# Side-chain swaps in a minibinder against a lipocalin-like protein

The target is a lipocalin-like domain-containing protein from Gemmataceae, and the binder is a helical protein of 65 residues. Every structure and binding effect described here is computed, not measured.

Target sequence: MRTLLALGLVATVFGAYAVADDKKDPTTGKWVIESVTRDGKPNNALKGATREHTDGKYTLTPVKDSKAAPTTGTYTLDTTKSPVTIDIKPKGGTYDGKTLLGIAKLDGDTLTVAFAEPGKDRPTKFESAEGSGIVVAVHKKAK

Starting binder: SLVNKFEDMLQKMLEMVKKMVKMMKEMGMKDSPLGKMLQEMYDMLQQMLMPMVFQGPPPELLKQQ

The binder's first helix lies along the target's R38 to A45, making mostly polar contacts through N4, E7 and Q11. Its second helix meets the target's D65 to A69 loop through Q39, Y42, D43, Q46 and Q47. Further along, the binder's M50, V53 and F54 settle into a hydrophobic patch that includes the target's L46, L60, F115 and V135.

Each design makes one swap in the binder and is compared with the current lead, initially the starting design.

## 1. N4D

The binder's N4 hydrogen-bonds to the target's R38 and D39 and rests against K41. Aspartate here is predicted to weaken binding. D4 forms a salt bridge with R38 but also sits close to D39, and repulsion between the acids probably outweighs the gain.

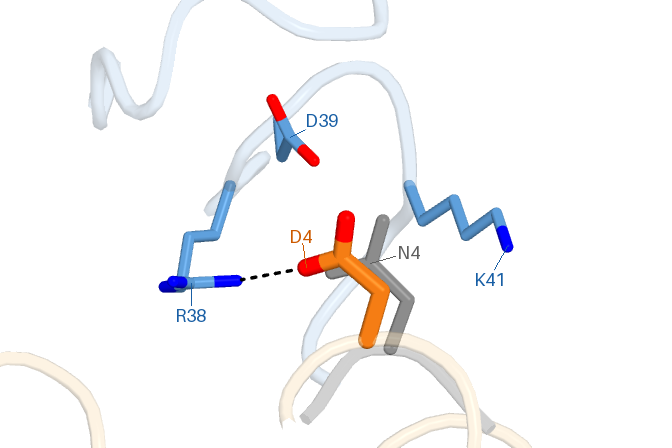
N4D beside target R38, D39 and K41, with the old side chain gray, the new one orange and target residues blue. Here and below, any dashes link polar atoms that lie close in one sampled model; the text goes by what most predictions agree on, which may be fewer bonds.

## 2. Q46S

Q46 hydrogen-bonds to the backbone of target A45 and leans on S66. Shortening it to serine is computed to be unfavorable. S46 only grazes A45, and binder Q39 and Y42 lose their hydrogen bonds to target D65. Serine seems too short to fill this space.

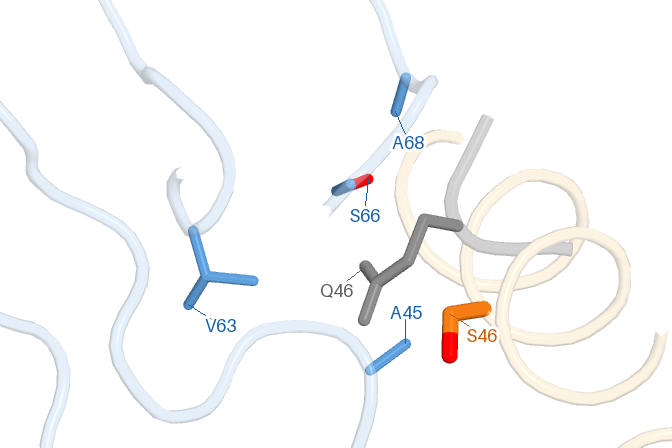
Q46S with target A45, V63, S66 and A68.

## 3. L62G

L62, in the binder's third helix, just brushes target T94. The swap to glycine is predicted to be neutral, and the current lead stays. G62 makes no lasting contact with the target, suggesting that leucine adds little to the interface.

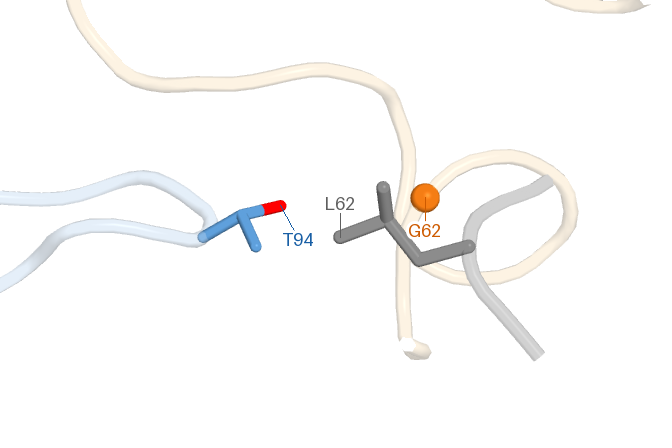
L62G near target T94.

## 4. E7A

E7 forms a salt bridge with target R38 and a hydrogen bond with N43. Replacing it with alanine is predicted to be damaging. The methyl group can make neither interaction, which likely explains the cost.

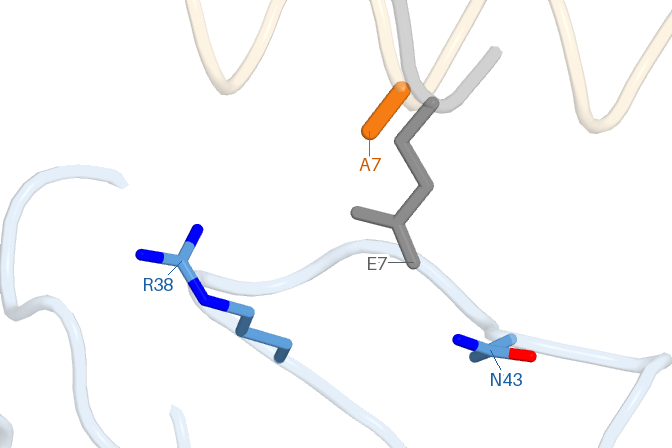
E7A with target R38 and N43.

## 5. V3I

V3 makes only glancing contact with target R38. Isoleucine is predicted to be tolerated, with no clear gain, and is not kept. I3 touches R38 just as lightly, so the extra carbon apparently finds nothing to fill.

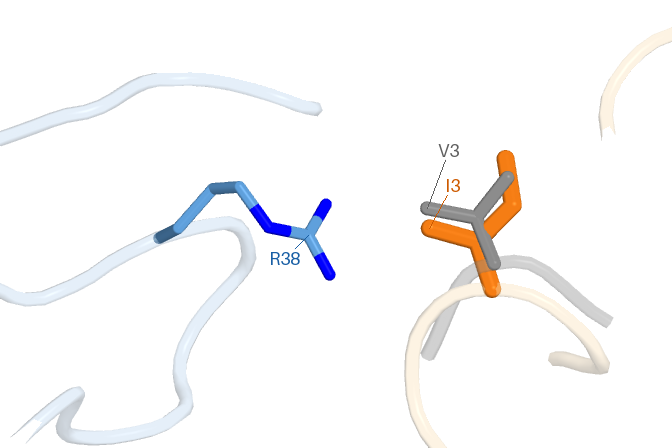
V3I beside target R38.

## 6. N4W

Tryptophan replaces N4, the hydrogen-bond partner of target R38 and D39. The predicted effect is neutral, leaving the current lead in place. W4 lies against R38, while binder D8 and E15 pick up contacts with target K41 and N44. The asparagine's hydrogen bonds thus look replaceable, which supports charge as the problem with aspartate.

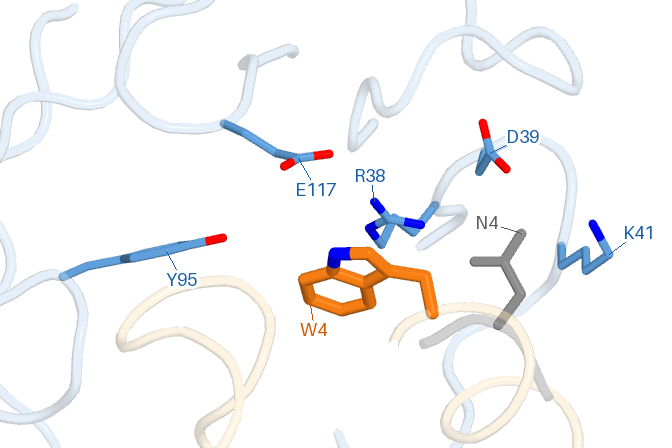
N4W with target R38, D39, K41, Y95 and E117.

## 7. E7I

Isoleucine takes the place of E7, which pairs with target R38 and bonds to N43. This design is computed to be unfavorable. I7 still touches R38, but nonpolar contact appears to be a poor substitute for the carboxylate's interactions.

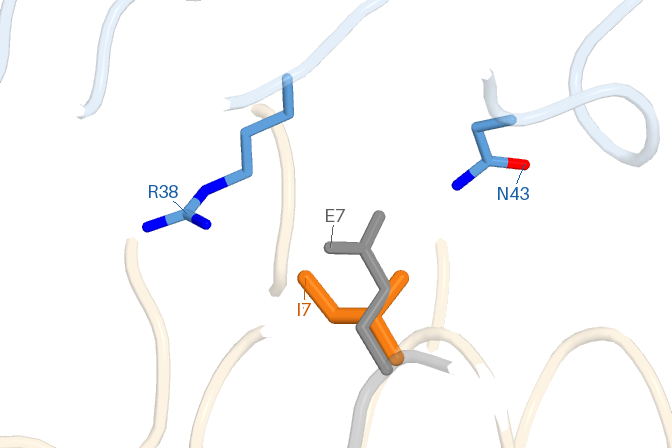
E7I with target R38 and N43.

## 8. Q47L

Q47 lies against target A68 and A69 and hydrogen-bonds to the A69 backbone. With leucine, binding is predicted to weaken. L47 scarcely reaches A68 and cannot form the hydrogen bond. Despite its alanines, this loop may suit a polar partner because its backbone is exposed.

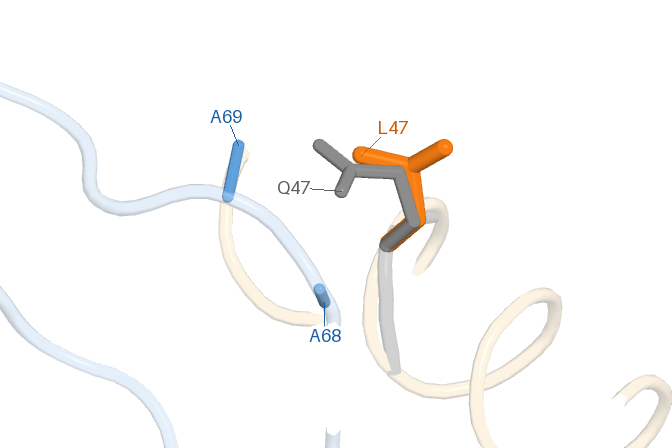
Q47L beside target A68 and A69.

## 9. Y42K

Y42 hydrogen-bonds to target D65 and rests across D65 and S66. The swap to lysine is predicted to be deleterious. K42 gains a salt bridge with D65, but the ring's packing disappears, as do hydrogen bonds from binder Q39 and D43 to the same loop. An exposed ion pair probably cannot repay those losses.

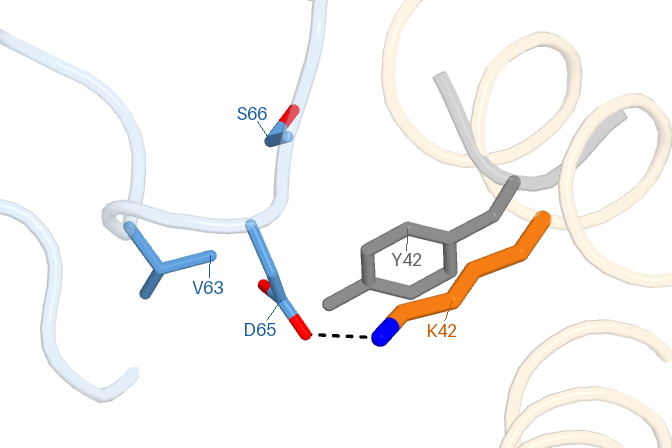
Y42K with target V63, D65 and S66.

## 10. E7R

Arginine reverses the charge of E7, the partner of target R38 and N43. The change is predicted to be severely damaging. No reliable binding arrangement emerges, so its contacts cannot be read. A positive charge facing R38 is a plausible cause.

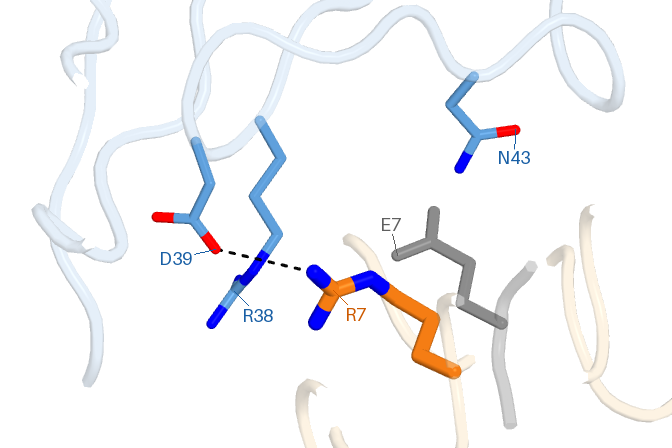
E7R with target R38, D39 and N43.

## 11. Q46M

Methionine replaces Q46, which bonds to the backbone of target A45 and touches S66. This swap is predicted to strengthen binding greatly, and the design becomes the current lead. M46 nestles against target P62 and A68, although binder Y42 loses its hydrogen bond to D65. Taken with the serine result, this suggests that the site rewards length, and nonpolar packing more than a hydrogen bond.

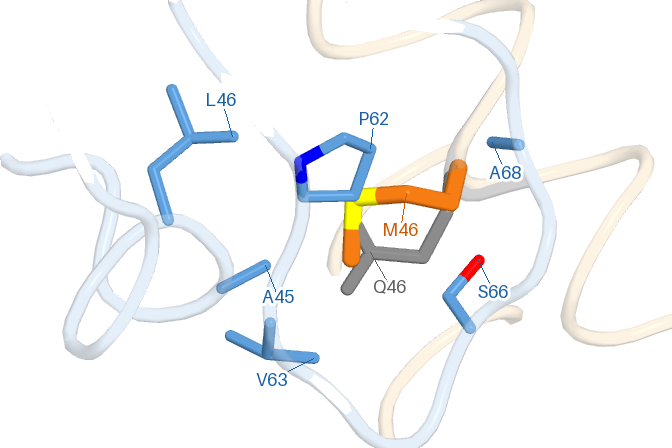
Q46M with target A45, L46, P62, V63, S66 and A68.

## 12. N4D

With M46 in place, N4 still bonds to target R38 and D39 and touches K41. Aspartate on this background is computed to be highly unfavorable. D4 again pairs with R38 while crowding the like-charged D39, and binder M46 loses contact with target A68. Repulsion remains the likely cause, though the contacts do not clearly explain the larger penalty.

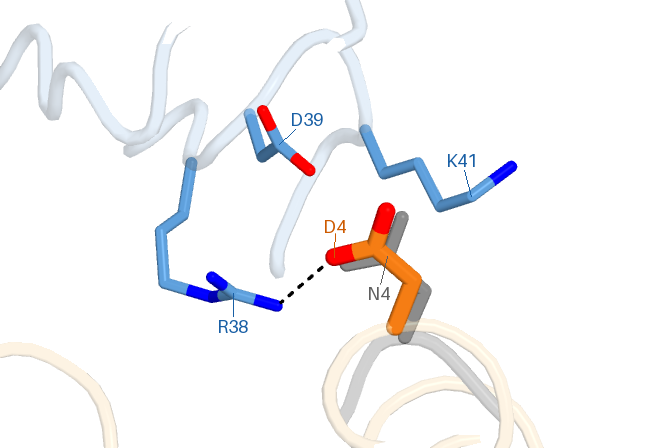
N4D on the M46 background, with target R38, D39 and K41.

## 13. Q39D

The binder's Q39 hydrogen-bonds to the backbone of target D65. Aspartate is predicted to be deleterious. The new residue has no persistent target contact, probably because it is shorter, cannot donate a hydrogen bond and would bring negative charge toward an acid.

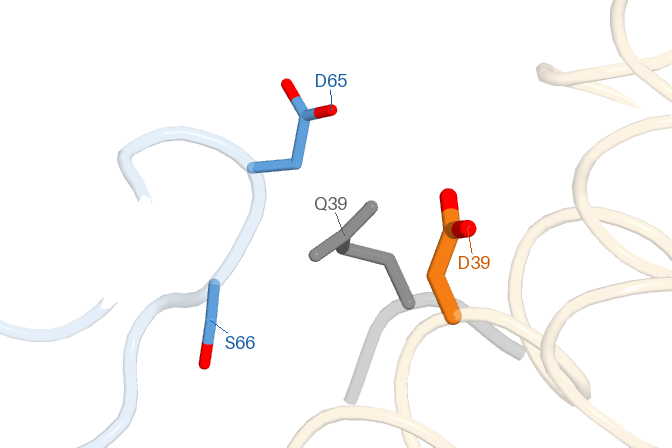
Q39D near target D65 and S66.

## 14. Q47M

Methionine stands in for Q47, which contacts target A68 and A69 and bonds to the A69 backbone. Binding is predicted to weaken sharply. M47 keeps only the A68 contact, and binder Q11 and Q39 lose backbone hydrogen bonds to target P42 and D65. As with leucine, losing the amide may be responsible, so what suits position 46 does not transfer to its neighbor.

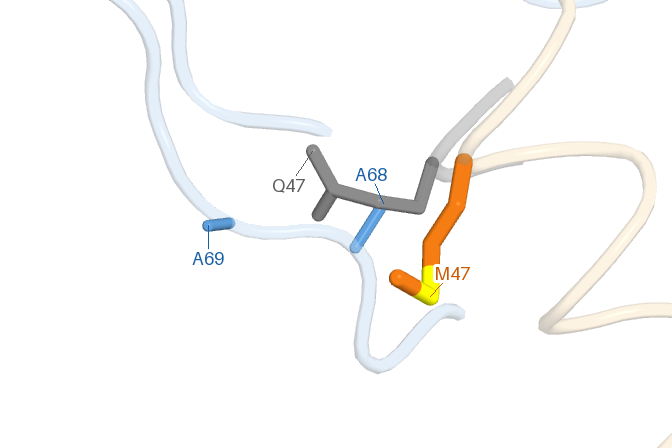
Q47M beside target A68 and A69.

## 15. Q11L

Q11 lies against target N43 and hydrogen-bonds to the backbone of P42 and N44. Leucine here is computed to be unfavorable. L11 preserves the N43 contact but offers the backbone no polar partner, which is the likely cost.

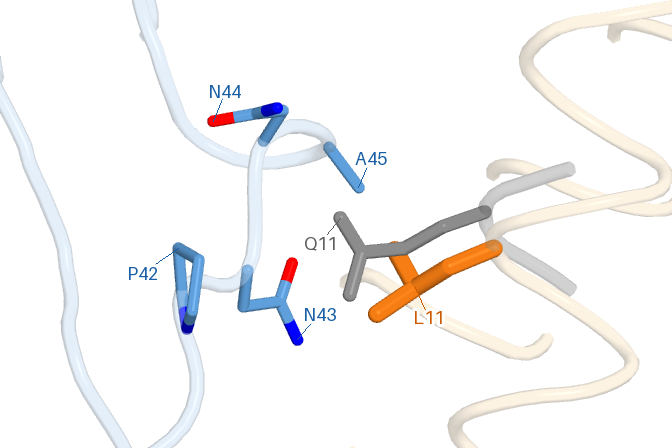
Q11L with target P42, N43, N44 and A45.

## 16. E7K

In the current lead, E7 lies against target R38, forms a salt bridge with it and bonds to N43. Lysine is predicted to be strongly deleterious. As with arginine, the binder finds no dependable placement. Both positive residues fare worse than the uncharged replacements, consistent with repulsion from R38 on top of a lost salt bridge.

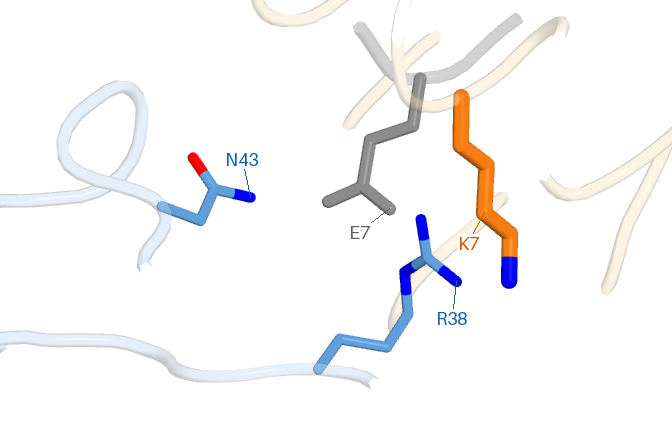
E7K with target R38 and N43.

## 17. P51R

P51, within the binder's second helix, rests against target T71. Arginine is predicted to be advantageous and is carried forward. R51 itself hardly meets T71, but binder M52 and P59 gain contacts with target R38 and T94, and Y42 regains its bond to D65. Binder Q47 loses its contacts with target A68 and A69, so these are not indispensable. Removing a proline may let the helix settle differently, though the contacts do not establish the cause.

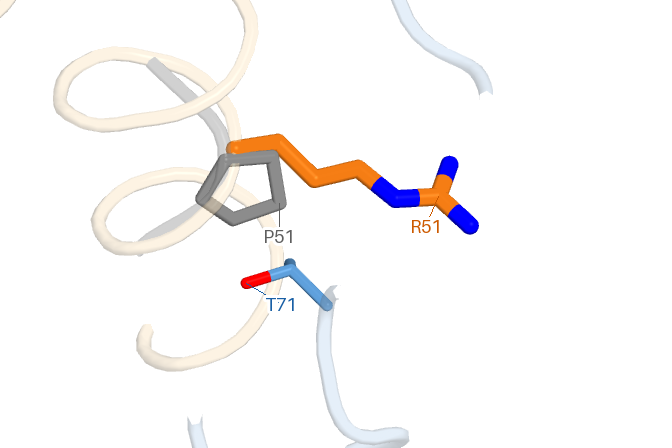
P51R beside target T71.

## The final design

The best design carries Q46M and P51R. It is predicted to bind far more strongly than the starting design, and its interface is modelled with confidence.

Final binder: SLVNKFEDMLQKMLEMVKKMVKMMKEMGMKDSPLGKMLQEMYDMLMQMLMRMVFQGPPPELLKQQ

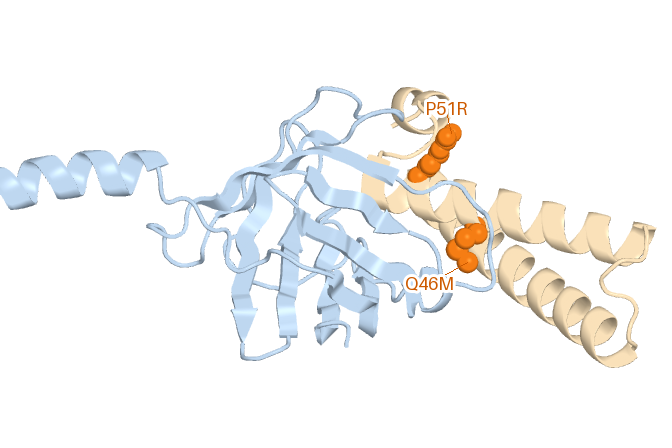
The final complex, with the target pale blue, the binder pale orange and the side chains that differ from the start as orange spheres.

## What this target wants

The modelled interface rests on binder M50, V53 and F54 in the target's hydrophobic patch, with D43 bonding to target S66 and K67, and Q55 and P57 holding the target's K91 to Y95 loop. These positions were not varied, so their importance is inferred from contacts alone.

The predictions favor a long nonpolar side chain at binder position 46, against target P62 and A68, and arginine over proline at 51. They also favor glutamate at 7, facing target R38, tyrosine at 42, across target D65 and S66, and glutamine at 11, 39 and 47, near the target's backbone. Positions 3 and 62 look permissive, and 4 accepts asparagine or tryptophan.

The predictions argue most strongly against positive charge at binder position 7. They also disfavor nonpolar replacements at 7, 11 and 47, aspartate at 4 or 39 near the target's acids, lysine at 42 and serine at 46. A new salt bridge is not enough for a predicted gain when it brings like charges together or sacrifices packing.